Nanobody variants against a plasmid maintenance system killer protein

A lysine reaches out from a helix of the target, a plasmid maintenance system killer protein from Actinomycetota, and meets the second binding loop (CDR2) of a nanobody. Near it lie a glutamine and a nonpolar patch of leucine, alanine and phenylalanine. All structures and effects described here are predictions, and none rests on a binding measurement.

Target sequence: MRLVFAKDSLRSLWEDEKYKPNGLDPEAVAAFRKKVQLLQAASSEIELRNFRSLNLEKLKGDRQGQYSIRLTRKWRLILQFKTDDEGRTVLILELCDYH

Starting nanobody: EVQLVESGGGLVQPGGSLTLSCAASGFTFKIYFMAWYRQAPGKKRELVAGITYDGDPNYMDSVKGRFTISRDNAKNSVYLQMNSLRAEDTAVYYCAALLGRGGRSYTYWGQGTLVTVSS

Numbering runs sequentially along each chain and follows no antibody scheme. In the starting model, the target's lysine, Lys34, forms salt bridges with nanobody Asp54 and Asp56. The nanobody's Phe33 and Leu98 lie against the target stretch from Gln37 to Ala41, while framework residues Leu47 and Met60 rest on target Phe51.

Variant 1. In CDR3, p.Arg101Asn is predicted to be tolerated, with binding about level with the start. The arginine forms a salt bridge with target Glu17, whereas the shorter, neutral asparagine only grazes Trp14, Glu15 and Glu17. That charge pair seems to contribute little, and the starting design remains the running best.

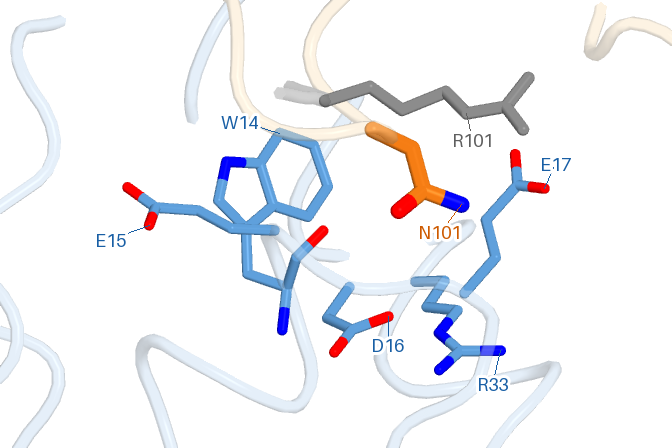
The p.Arg101Asn site, with the old side chain in gray, the new one in orange, and target residues including Trp14, Glu15 and Glu17 in blue. Dashes in these pictures mark polar contacts in a single prediction; some don't hold up in repeat predictions, and the text doesn't count them.

Variant 2. With p.Asn58Asp in CDR2, computed binding goes up sharply. The asparagine rests against target Leu38 and Phe51. Aspartate keeps the Leu38 contact and adds a salt bridge to Lys34 and a hydrogen bond to Ser53, while the backbone of nanobody Pro57 also bonds to Lys34. A similar shape with a negative charge probably suits this spot beside the lysine, enough to outweigh nanobody Phe33 leaving target Ala41 and Arg101 losing its salt bridge. The mutation is carried forward.

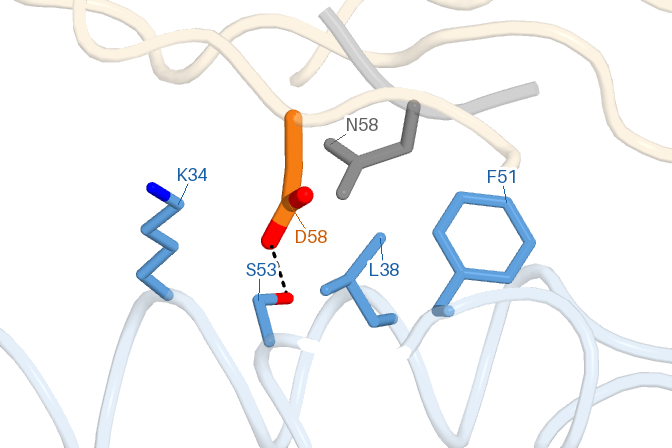
The p.Asn58Asp mutation with target Lys34, Leu38, Phe51 and Ser53.

Variant 3. The neighboring CDR2 mutation p.Pro57Trp is predicted to impair binding. Both residues make the same backbone hydrogen bond to target Lys34, so the contacts do not explain the decline. Proline's ring may help hold the loop in shape, and it stays in the running best.

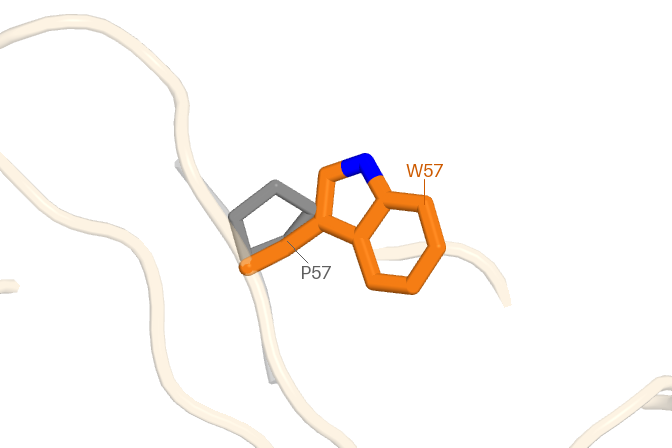
The p.Pro57Trp site, with no target residue near enough to be drawn.

Variant 4. Also in CDR2, p.Tyr59Asp is predicted to be severely damaging and is dropped. Tyrosine only brushes target Asn50 and Phe51, and aspartate brushes Asn50, but the surrounding interface shifts. Nanobody Leu47 and Pro57 lose their backbone hydrogen bonds to target Glu47 and Lys34, respectively, and Asp56 stops leaning on the lysine. Gains at nanobody Phe33 and Asp54 do not compensate. A charge here may unsettle the way the loop sits.

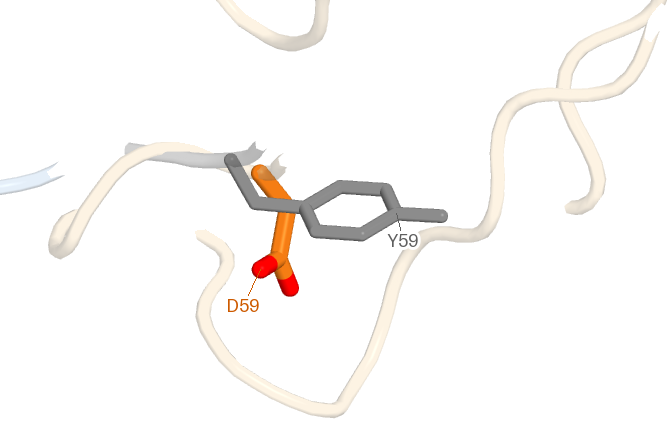
The p.Tyr59Asp site, with the old binder laid onto the new pose and no target residue within drawing range.

Variant 5. Computed binding goes down steeply with p.Asp58Gly. Removing this CDR2 side chain erases its salt bridge to target Lys34, its hydrogen bond to Ser53 and its packing against Leu38, leaving faint contact with Asn50 and Phe51. Those losses, perhaps with added loop flexibility, are the likely cause. The aspartate is retained.

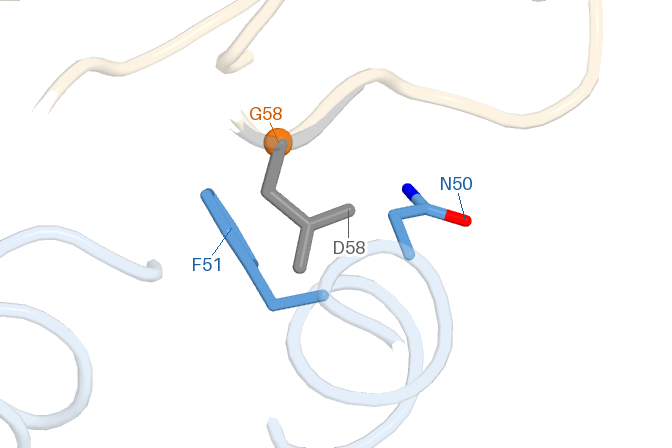
The p.Asp58Gly mutation near target Asn50 and Phe51, with the old binder laid onto the new pose.

Variant 6. Lengthening a CDR2 acid through p.Asp56Glu is predicted to be damaging. Glutamate still lies against target Lys34 and pairs with its charge, and nanobody Phe33, Asp54 and Asp58 even gain contacts. However, the backbone hydrogen bond from nanobody Pro57 to Lys34 disappears. The extra methylene may disturb the fit around the lysine, and the running best keeps Asp56.

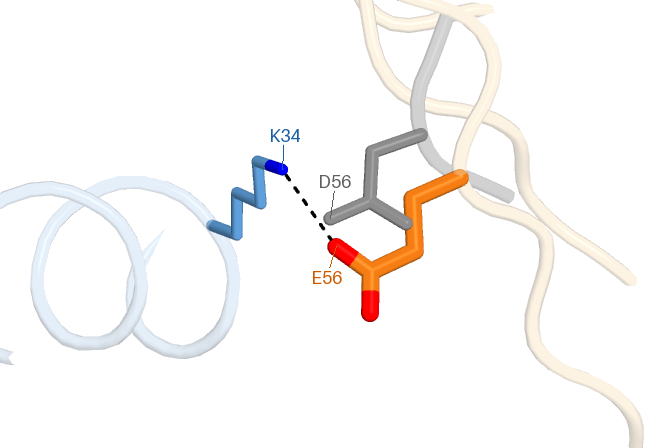
The p.Asp56Glu mutation beside target Lys34.

Variant 7. The CDR3 mutation p.Leu99Phe leaves computed binding essentially unchanged. Leucine and phenylalanine each only skim target Gln40, so the larger ring apparently finds no useful surface. The salt bridge from nanobody Arg101 to target Glu17 returns without evident benefit, and the mutation is not kept.

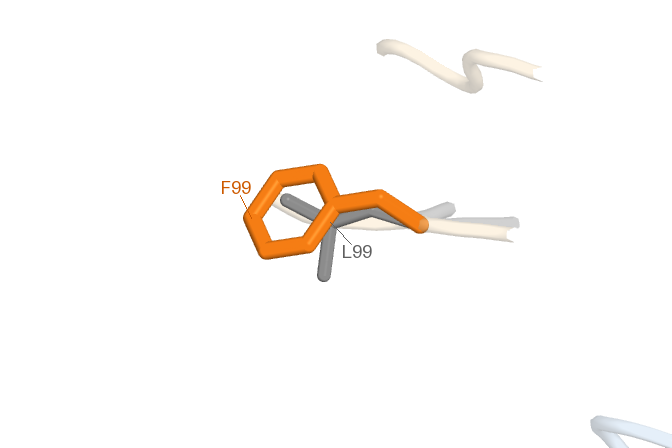
The p.Leu99Phe site, with no target residue close enough to show.

Variant 8. Back in CDR2, p.Tyr59Val is predicted to be tolerated, with no clear gain. Valine has the same glancing contact with target Asn50 and Phe51 as tyrosine, while nanobody Met60 picks up Asn50 and Arg101 regains its salt bridge. Set beside the aspartate variant, this suggests that position 59 can do without a ring but prefers some hydrophobic character. The running best is unchanged.

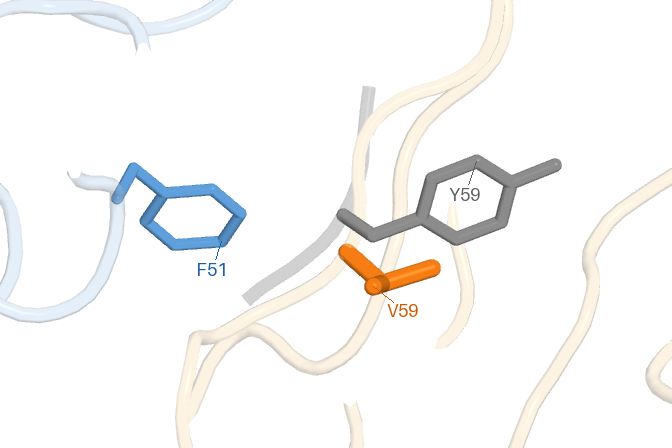
The p.Tyr59Val mutation with target Phe51.

Variant 9. Computed binding holds about steady with p.Thr52Ser in CDR2. Threonine sits against target Lys34, which serine, a methyl group smaller, hardly reaches. Nanobody Pro57 loses its hydrogen bond to the lysine, while Asp54 and Arg101 gain salt bridges. These shifts may offset one another, and threonine stays.

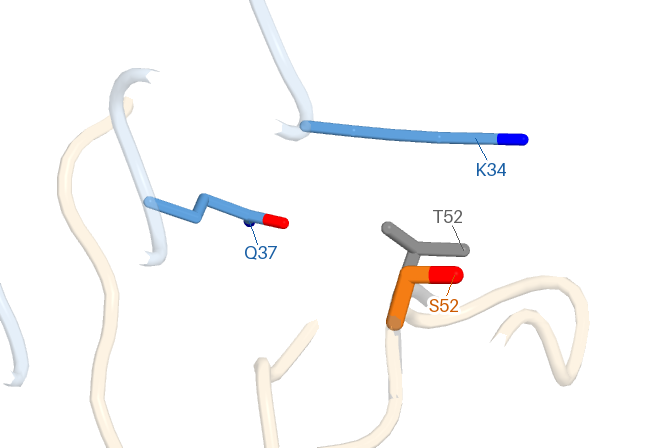
The p.Thr52Ser mutation with target Lys34 and Gln37.

Variant 10. In CDR3, p.Gly100Arg is predicted to be roughly neutral. Glycine has only marginal contact with target Trp14, Gln37 and Gln40. Arginine lies on Trp14, bonds to its backbone and forms a salt bridge with Glu17, but also approaches the target's positive Arg33. Repulsion and the cost of ordering a long side chain may cancel the gains, and the mutation is left behind.

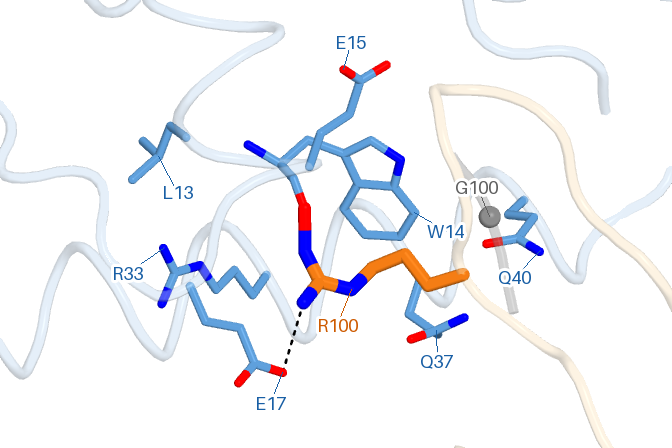
The p.Gly100Arg mutation among target residues including Trp14, Glu17, Arg33, Gln37 and Gln40.

Variant 11. The CDR2 mutation p.Tyr53Gln is predicted to improve binding. Although the tyrosine touches target Lys34 in the starting model, it has no stable partner in the running best. Glutamine makes light contact with target Gln37. A smaller, flexible amide may suit that polar neighbor, though so faint a contact is a thin explanation. Gln53 joins Asp58 in the running best.

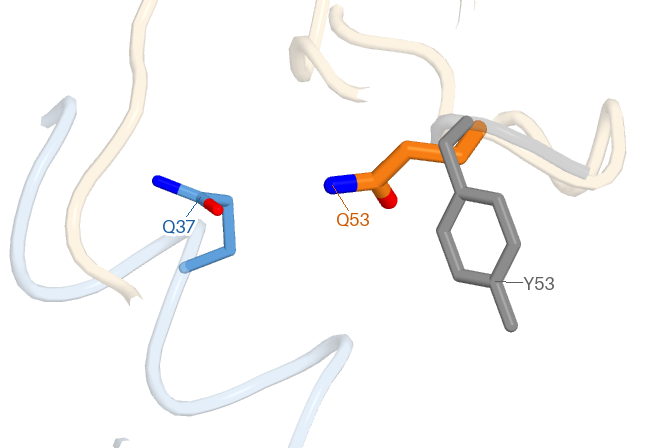
The p.Tyr53Gln mutation beside target Gln37.

Variant 12. With p.Leu98Ile in CDR3, computed binding goes up. Both isomers nestle against target Gln40 and Ala41, so the contact changes lie elsewhere: nanobody Gln53 now hydrogen bonds to target Gln37, and nanobody Asp58 loses its salt bridge to Lys34. Branching closer to the backbone may adjust how the nanobody sits on the helix. Ile98 is carried forward.

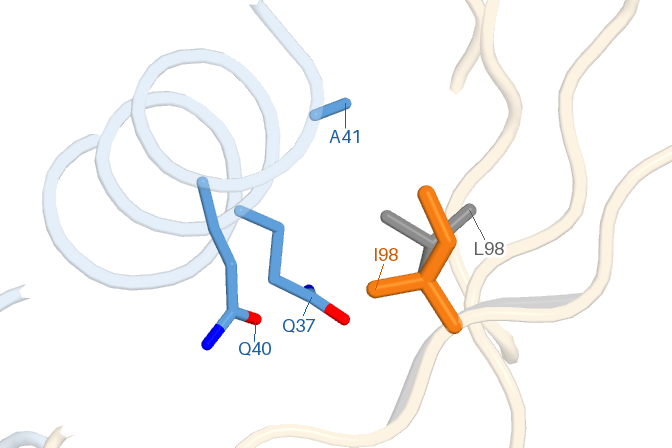
The p.Leu98Ile mutation with target Gln37, Gln40 and Ala41.

Variant 13. In CDR1, p.Phe33Leu is predicted to impair binding greatly. Leucine still meets target Gln37, as phenylalanine does, while nanobody Asp58 trades its packing against target Lys34 for Phe51. These changes hardly account for so large a drop, but a broad, flat ring may support the interface in a way leucine cannot. Phe33 stays.

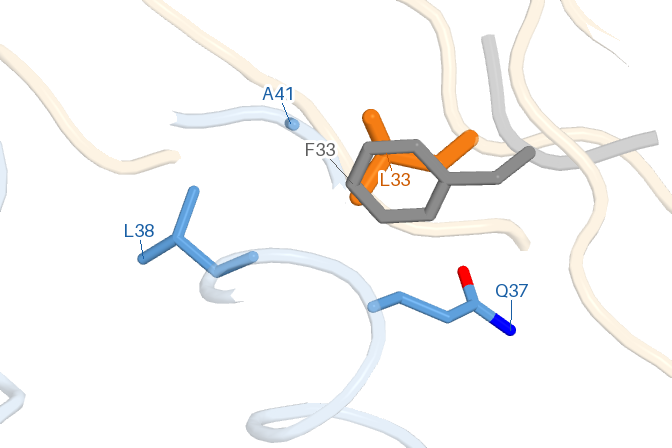
The p.Phe33Leu mutation with target Gln37, Leu38 and Ala41.

Variant 14. Adding bulk to CDR3 with p.Gly103Phe sends computed binding down. Glycine lies just within reach of target Leu3 and Glu15, whereas phenylalanine finds no lasting contact. The hydrogen bond between nanobody Gln53 and target Gln37 is also lost. The ring may alter the loop's shape without earning anything in return, and it is not adopted.

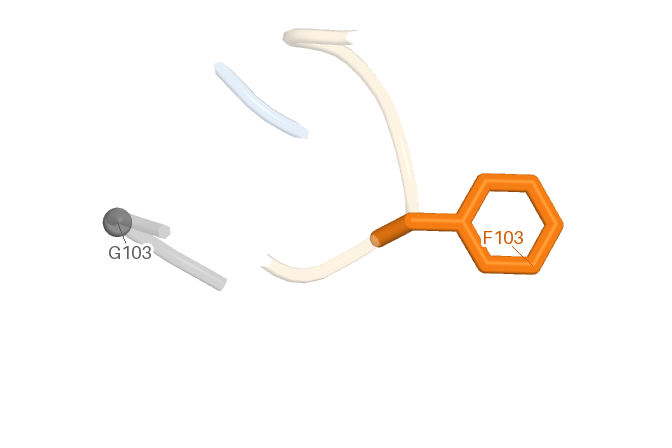
The p.Gly103Phe site, with the old binder laid onto the new pose and no target residue near enough to draw.

Variant 15. The CDR2 mutation p.Gln53Thr is predicted to be damaging. Glutamine hydrogen bonds to target Gln37, but threonine makes no consistent contact. It is polar too, yet probably too short to span the gap. The running best keeps glutamine.

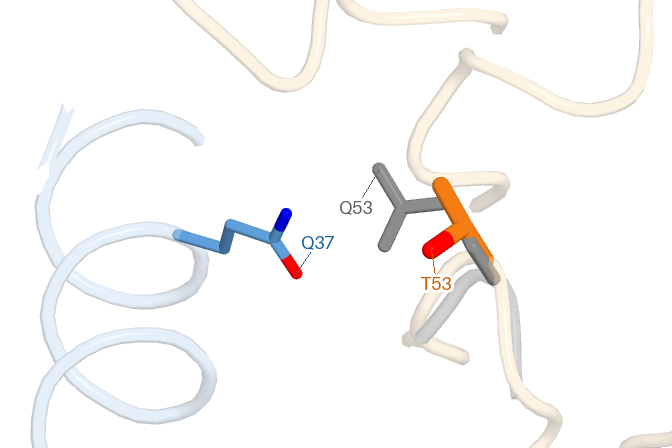
The p.Gln53Thr mutation with target Gln37.

Variant 16. Computed binding goes down with p.Gly103Arg in CDR3. Like phenylalanine, arginine gives up glycine's faint contacts with target Leu3 and Glu15 without finding a steady partner, and nanobody Gln53 again loses its bond to target Gln37. Similar results from such different side chains suggest that the loop needs glycine's small size or backbone freedom. Glycine is retained.

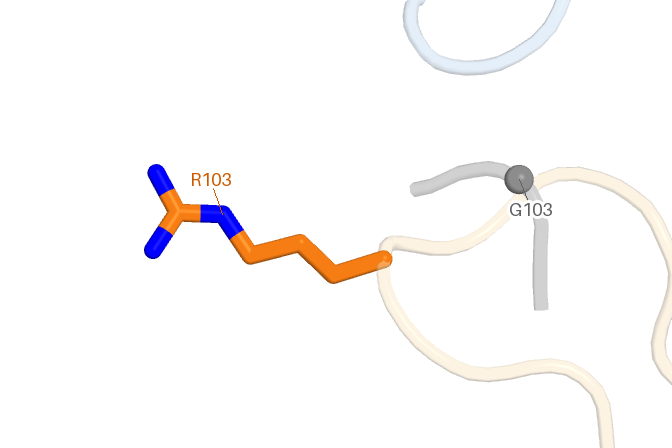
The p.Gly103Arg site, with the old binder laid onto the new pose and no target residue close enough to appear.

The best design overall is variant 12, carrying p.Tyr53Gln + p.Asn58Asp + p.Leu98Ile. Its predicted binding is far better than that of the start, and its interface is modelled with confidence.

Final nanobody: EVQLVESGGGLVQPGGSLTLSCAASGFTFKIYFMAWYRQAPGKKRELVAGITQDGDPDYMDSVKGRFTISRDNAKNSVYLQMNSLRAEDTAVYYCAAILGRGGRSYTYWGQGTLVTVSS

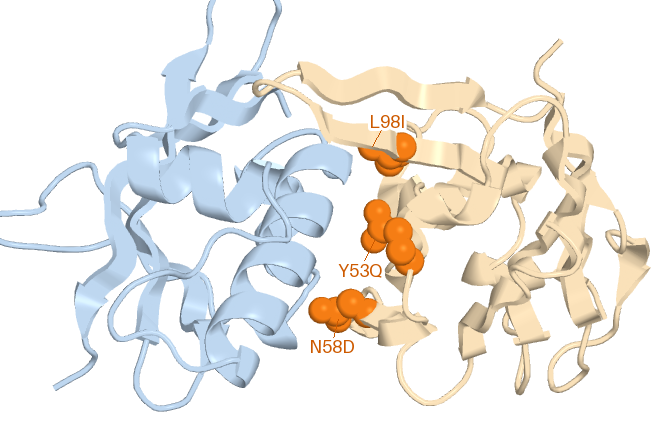
The whole final complex, with the target in pale blue, the nanobody in pale orange and the side chains that differ from the start as orange spheres.

The predictions favor a binder whose CDR2 fits closely around target Lys34, with short acids at positions 56 and 58 and proline between them. In the final model, nanobody Asp56 supplies the salt bridge and Pro57 a backbone hydrogen bond. Asp58 lies against target Lys34 and Leu38 and bonds to Ser53, so its value probably goes beyond charge pairing.

Along the same helix, the models favor an aromatic ring at nanobody position 33 and a long polar amide at 53, both facing target Gln37, with isoleucine at 98 against target Gln40 and Ala41. The framework completes the interface, although no variant tests it: Tyr37 bonds to the backbone of target Ala41, Leu47 and Met60 cover target Phe51, and Asp61 engages target Asn50 and Arg52.

Nanobody positions 52 and 99 to 101 accept the substitutions tried without predicted gain, as does position 59 with valine. The predictions weigh most heavily against glycine at 58, aspartate at 59 and leucine at 33. They also disfavor threonine at 53, a longer acid at 56, tryptophan at 57 and bulky replacements for the glycine at 103.